The binder covers a largely helical surface near the C-terminus of a bacterial NADPH-dependent FMN reductase-like domain-containing protein, along with a neighboring loop, the end of an earlier helix and the N-terminal segment.

Target sequence: MERTNNQPVYVVAICGSLRKGSSTHAALQIALAAAKEAGAEVELLELGEYELVFQGSVANESDYPPGVFKLREKVKRAQGILLGSPEYHGSFSGVLKSALDLMGFDEFENKVIGLIGVSGGRMGATNALSMLRTVGTALHAWVVPKDASIPNSSQAFDAEGNLRDPELAARVKAVGKQVTEFAALRNST

The binder is a nanobody (VHH), with this starting sequence: DVQLVESGGGLVQAGGSLRLSCAASGFTVGDYSMYWGRQAPGKGREWVSFISWDDDFAAYASSVKGRFTISRDNAKNTLYLQMNNLKPEDTALYYCAKVGSSRGRIVISWGQGTQVTVSS

The two are predicted to dock like this:
Amino acid sequence: MERTNNQPVYVVAICGSLRKGSSTHAALQIALAAAKEAGAEVELLELGEYELVFQGSVANESDYPPGVFKLREKVKRAQGILLGSPEYHGSFSGVLKSALDLMGFDEFENKVIGLIGVSGGRMGATNALSMLRTVGTALHAWVVPKDASIPNSSQAFDAEGNLRDPELAARVKAVGKQVTEFAALRNST
Amino acid sequence: DVQLVESGGGLVQAGGSLRLSCAASGFTVGDYSMYWGRQAPGKGREWVSFISWDDDFAAYASSVKGRFTISRDNAKNTLYLQMNNLKPEDTALYYCAKVGSSRGRIVISWGQGTQVTVSS
């Protein structure tokens, strides 16, 4: 009484920091590794590689740079989406919001979203996560209840990019696993 | 050897309630994400309710939200579905399922199901 899911589950992470080696990048890699272990095909999307422009900056839709269409296609193909951001000024990053503005219901409706936030402060990224949840809901996506807030981000990771706090690492991994398993369930029906 | 045995189905009048049980063996229910699905006559299979391995996430199909509740009792190694305010469109074969993975692929194990028939 055993069945393999023949439809692949593709989980992408959108990294809301342009810095190479950022804490946001490291946190998303941990969640993606858990998603892969749970059975997903995974990919991390570095927004700096897409040469994006602001939404509304072109006269015709077809005039957007190729990177906009590449980003849209990857997100549209995904069943699960991880959004990771530093908390800047009580919110998530402008680079992430700019990327989200270029996409809509075609990419996000009925998708499964997981949220990961980082902060240099001891209070964590609670405000960024709350605002990202609002965005996900407005895009008609299913935002999983578990999210991960990583405080003291400059000290939170070891030299290998692992979280030093095992309970926090388990929470980040759980976000990736919840996204993957629920996306797999919805994709199989 | 993984086994899932559903029970608690039957004939019930519209507006009534049933509690389905899924007795598990060969694995620990509390270690895995679990779900209930159903298949109505002449229709495809649909998911009904989901509970994550860590109990932090329970979800429901829109057609049953507010009427059905998923739960489990790890001491009895049993998954439950409480179904209230049943409607004729809830008539289906209900089955429970375990979500796992093997060799980088999702593996789903399910039982034979229990029939629920809701009369008008």

Residues are numbered sequentially along each chain, not by an antibody scheme. Every structure here, and every gain, loss or tie, is a computational estimate rather than a measurement.

At the start, binder Y35, W47, F50, F57 and A59 gather around target F182 and L185, while binder W53 lies against target A174, K177 and Q178. CDR3 reaches toward target A38, G39 and the N-terminus. Each round is compared with the parent, meaning the best design so far.

## Round 1: S52T+I106Q

For this binder, S52T+I106Q is predicted to hinder binding severely. In the parent, CDR3 residue I106 rests against target N5, V9, G39 and A184 and shares a backbone hydrogen bond with N5, while S52 in CDR2 only grazes target Q178. The variant cannot be placed reliably. A polar amide plausibly suits the mostly nonpolar site less well than isoleucine, though S52T may contribute.

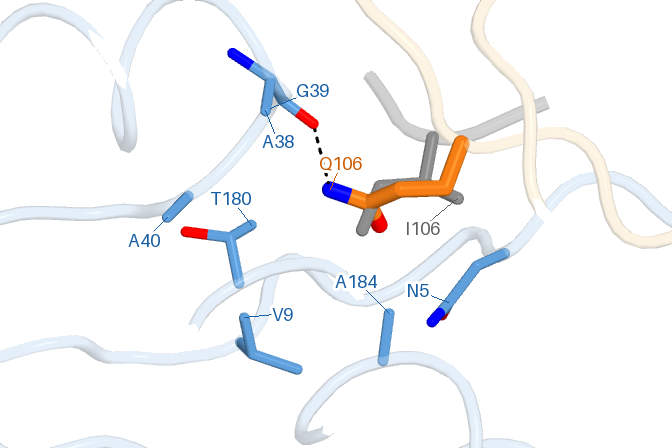
I106Q beside target N5, V9, G39 and A184, with the old side chain in gray, the new one in orange and target residues in blue. Only one of the repeated predictions is pictured each time, with dashes for its possible hydrogen bonds; the description keeps to bonds found in a majority of the models.

## Round 2: D56E+F57Q

The predicted verdict on D56E+F57Q is an impaired binder. In CDR2, E56 keeps the salt bridge to target K146. Binder F57 lies against target V144, P145, Q178 and F182, whereas Q57 retains only P145 and adds a hydrogen bond to the K146 backbone. That bond probably cannot repay the lost aromatic packing.

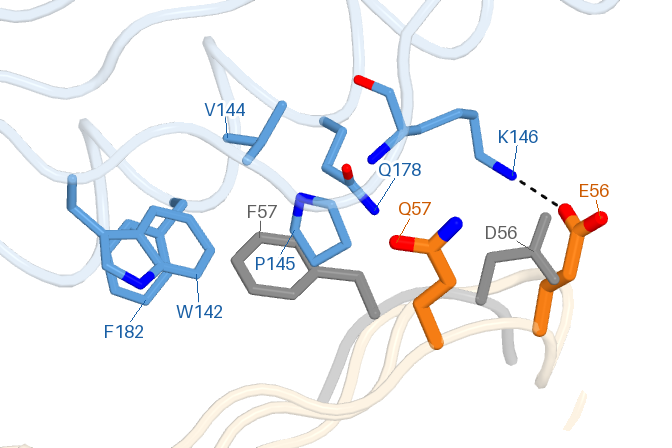
F57Q and D56E with target V144, P145, K146, Q178 and F182.

## Round 3: D56E+S101T

With D56E+S101T, the binder is expected to bind the target more avidly, and this variant becomes the parent. Like the aspartate, E56 touches target K146 and pairs with its charge. In CDR3, T101 stays against target A38, but its hydrogen bond moves from the backbone of E37 to that of A38. Binder W110 gains target T4 and N5, while binder I106 lets go of N5. Either glutamate's reach or threonine's extra methyl could account for the gain.

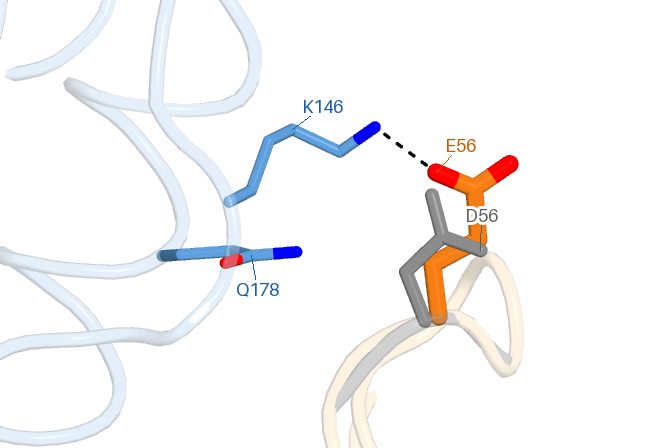
D56E with target K146 and Q178.

## Round 4: S33T+S109E

S33T+S109E is computed to hinder binding greatly. T33 in CDR1 preserves the hydrogen bond to target E181, and position 109 in CDR3 trades a hydrogen bond with target E2 for a salt bridge with R3. Meanwhile, binder W47 and F50 lose target L185, and binder W53 loses target Q178. The new charge pairing seems to be outweighed by looser packing on the helix, which either change might cause.

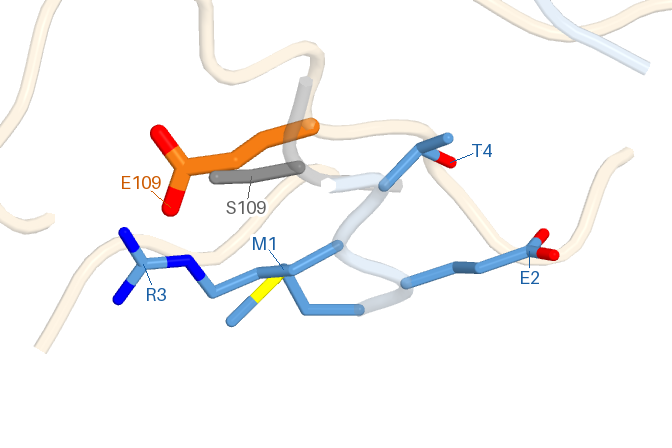
S109E with target M1, E2, R3 and T4.

## Round 5: E56D+G104H

The E56D+G104H variant is modelled as a badly impaired binder. The shorter D56 loses target K146, which pairs with binder D54 instead, and binder F57 comes away from target F182. In CDR3, H104 only brushes target G39, as glycine does. Since D56 reaches that lysine in the starting design, length alone is an incomplete explanation, and the loop may also need glycine's flexibility at 104.

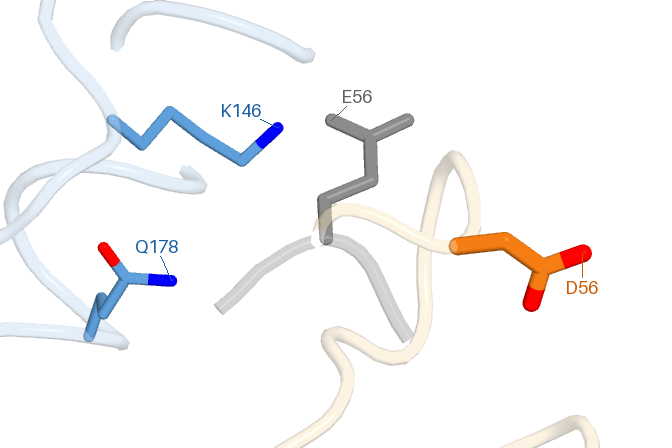
E56D with target K146 and Q178.

## Round 6: V99I+V107H

With V99I+V107H, the binder is predicted to hold the target more tightly, and both CDR3 changes carry forward. I99 leans on target E181 as valine does, with a slightly larger side chain. H107 keeps valine's contact with target T4 and adds a hydrogen bond to N6. Fuller packing or the new polar contact could be responsible, but this round cannot separate them.

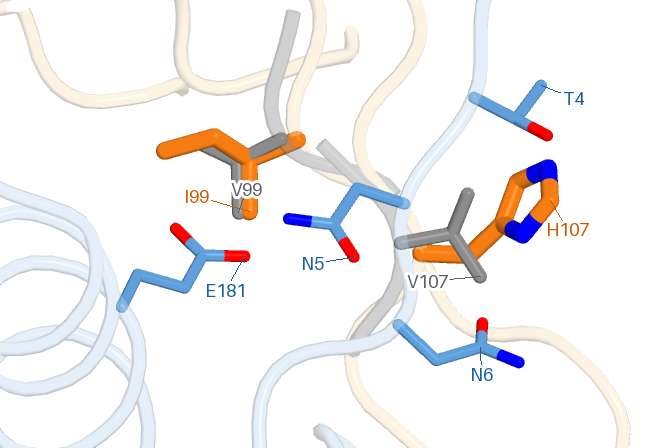
V107H and V99I with target T4, N5, N6 and E181.

## Round 7: D54S+G100L

For this binder, D54S+G100L is expected to hinder binding sharply. In the parent, binder D54 only skims target K146 and Q178, and binder G100 skims target A38. These light contacts do not explain the loss, and the variant has no dependable pose. Leucine may crowd a part of CDR3 that only glycine fits.

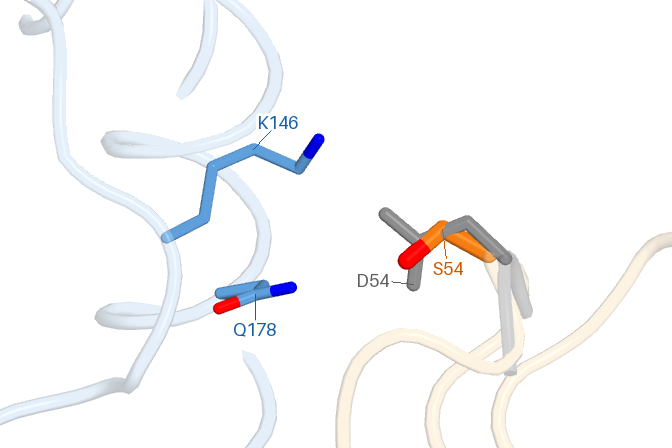
D54S, laid onto the parent's pose, with target K146 and Q178.

## Round 8: S33K+H107T

The computed verdict on S33K+H107T is a much poorer binder. The changes replace the serine that hydrogen-bonds to target E181 and the histidine that meets target T4 and N6, and no trustworthy pose emerges. Although lysine complements glutamate in charge, it may be too long for a space that serine already spans. H107T could share the blame.

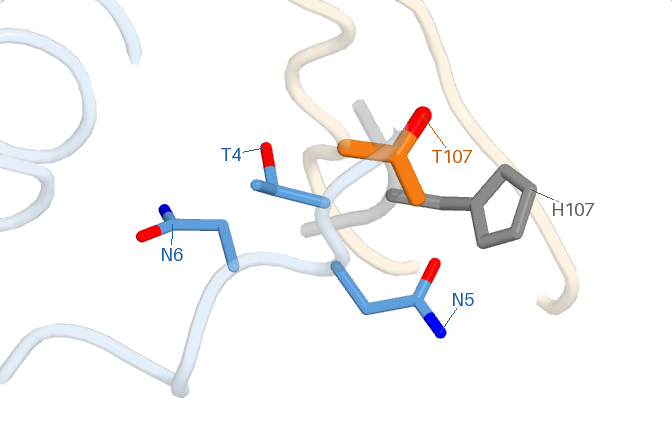
H107T with target T4, N5 and N6.

## Round 9: F50V

With F50V, the binder is predicted to bind far less avidly. F50 in CDR2 covers target F182 and L185, but valine reaches only F182. Neighboring binder W47 also loses both of those residues, and binder W53 loses target Q178. This isolated change suggests that the large ring both fills the hydrophobic patch and supports the aromatic side chains around it.

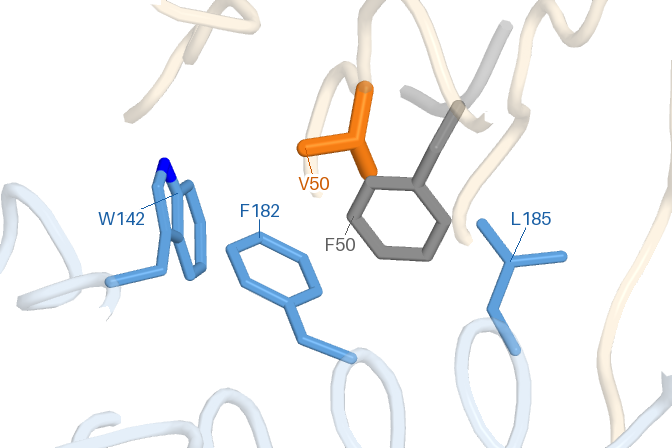
F50V with target W142, F182 and L185.

## Round 10: A58I

For this binder, A58I is computed to help binding, and it joins the parent. Neither alanine nor isoleucine at this CDR2 position makes lasting contact with the target, so the contacts do not explain the gain. One possibility is that a beta-branched residue steadies the strand carrying binder F57 and A59, which both meet target F182.

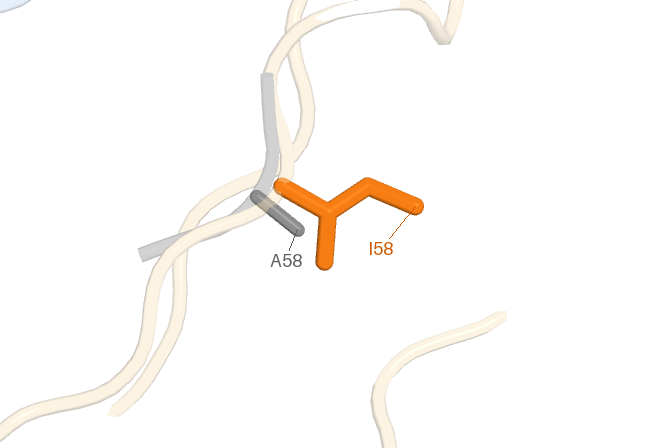
A58I, with no target residue near enough to be drawn.

## Round 11: Y35W+S109D

The Y35W+S109D variant is modelled as a roughly equivalent binder, so the parent stays. W35 in CDR1 keeps tyrosine's contact with target L185 and extends to T189, while position 109 has no consistent partner before or after. There appears to be room for a larger ring at 35, with no net benefit in this pairing.

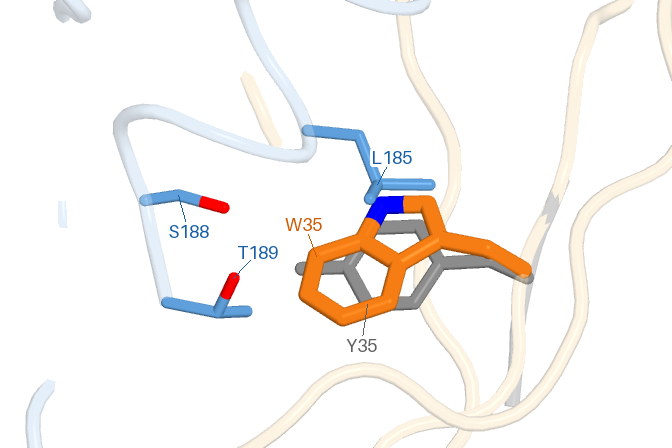
Y35W with target L185, S188 and T189.

## Round 12: S33H+Y35M

With S33H+Y35M, the binder is expected to bind much more weakly. In the parent, binder S33 hydrogen-bonds to target E181 and binder Y35 sits on target L185, but the variant's placement is uncertain. As with lysine, bulk at 33 may be the problem, although losing the ring at 35 could matter too.

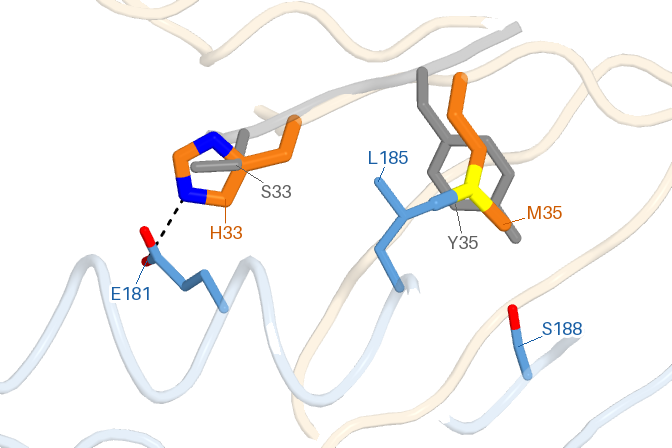
S33H and Y35M with target E181, L185 and S188.

## Round 13: T101V+H107V

T101V+H107V is predicted to be about binding-neutral and is not carried forward. V101 gives up threonine's hydrogen bond to the target A38 backbone but nestles against A38 and G39. H107 has no persistent contact in the current parent, whereas V107 touches target T4. Unless the changes offset each other, neither the hydroxyl at 101 nor the histidine at 107 seems essential.

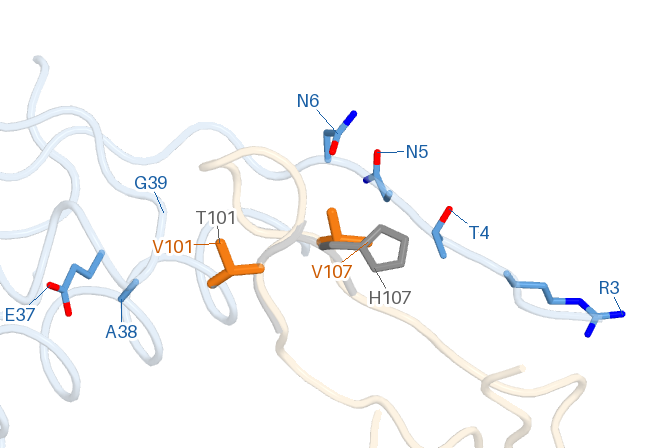
T101V and H107V with target T4, N6, A38 and G39.

## Round 14: I99V+T101G

The predicted verdict on I99V+T101G is a severely impaired binder. V99 still meets target E181, but G101 loses the hydrogen bond and most of the packing at target A38. Valine at 99 serves in earlier parents, so suspicion falls mainly on glycine, which removes a side chain and may loosen CDR3. Neither change is tested alone, however.

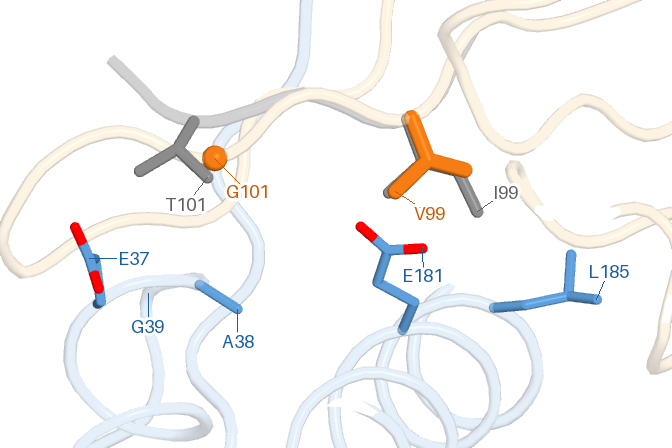
T101G and I99V with target E37, A38, G39 and E181.

## Round 15: R105V+I108N

With R105V+I108N, the binder is computed to bind less avidly. Both CDR3 residues make only glancing contacts in the parent. V105 now rests on target N6, and N108 pairs its backbone with that of target N5. These added contacts do not account for the decline, which might reflect altered charge or packing within the loop.

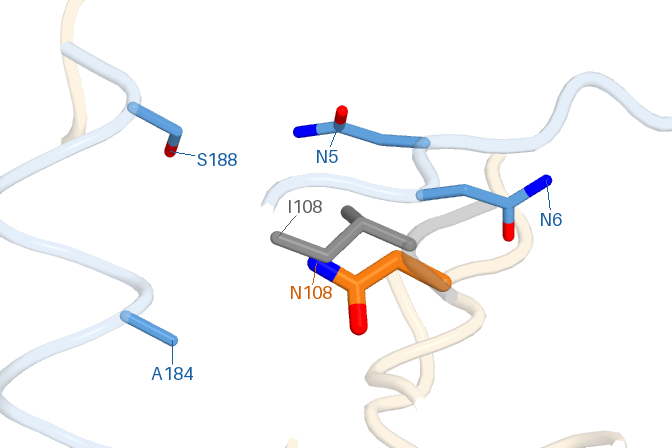
I108N with target N5, N6, A184 and S188.

## Round 16: E56W+S109F

For this binder, E56W+S109F is expected to hinder binding. W56 lies against target P145 and K146 but cannot form glutamate's salt bridge, and binder D54 pairs with the lysine instead. F109 reaches target T4 from a previously unengaged position. The extra aromatic contact may not make up for the lost charge at 56, or F109 may carry its own cost.

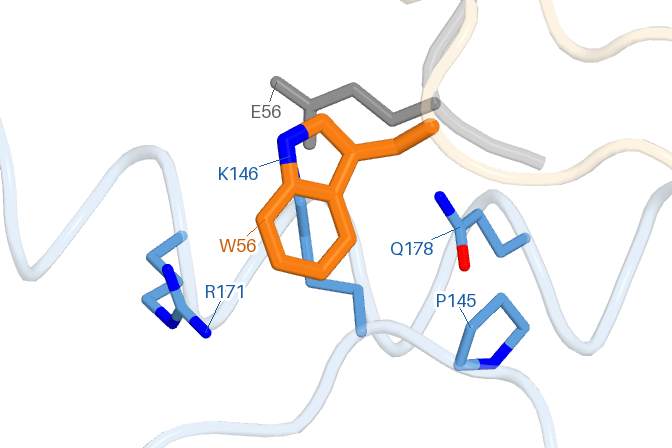
E56W with target P145, K146, R171 and Q178.

## The resulting design and the target's preferences

The best design carries D56E+A58I+V99I+S101T+V107H, from rounds 3, 6 and 10. It is predicted to bind far better than the start, and its interface is modelled with confidence.

Final sequence: DVQLVESGGGLVQAGGSLRLSCAASGFTVGDYSMYWGRQAPGKGREWVSFISWDDEFIAYASSVKGRFTISRDNAKNTLYLQMNNLKPEDTALYYCAKIGTSRGRIHISWGQGTQVTVSS

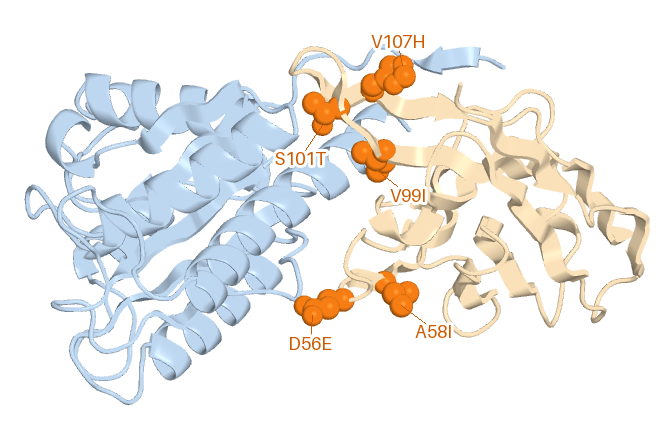
The whole final complex, with the target in pale blue, the binder in pale orange and side chains that differ from the start as orange spheres.

The predictions favor an aromatic cover over the target helix bearing Q178, F182 and L185, supplied by binder Y35, W47, F50, W53 and F57. The clearest evidence is for keeping the ring at 50 and for isoleucine over alanine at 58, away from direct contact.

The other preferences rest on paired changes and are less certain. They point to serine at binder 33 and isoleucine at 99 against target E181, glutamate at binder 56 for target K146, threonine or valine at binder 101 against target A38, and a hydrophobic side chain at binder 106 near target G39 and A184. Binder position 35 appears to accept tryptophan, and 107 either histidine or valine.

The predictions argue against shrinking binder F50, putting polar residues at 57 or 106, enlarging S33, G100 or G104, and stripping the side chain from 101. Extra contacts with the target's N-terminal segment do not reliably improve predicted binding, so packing on the helix comes first.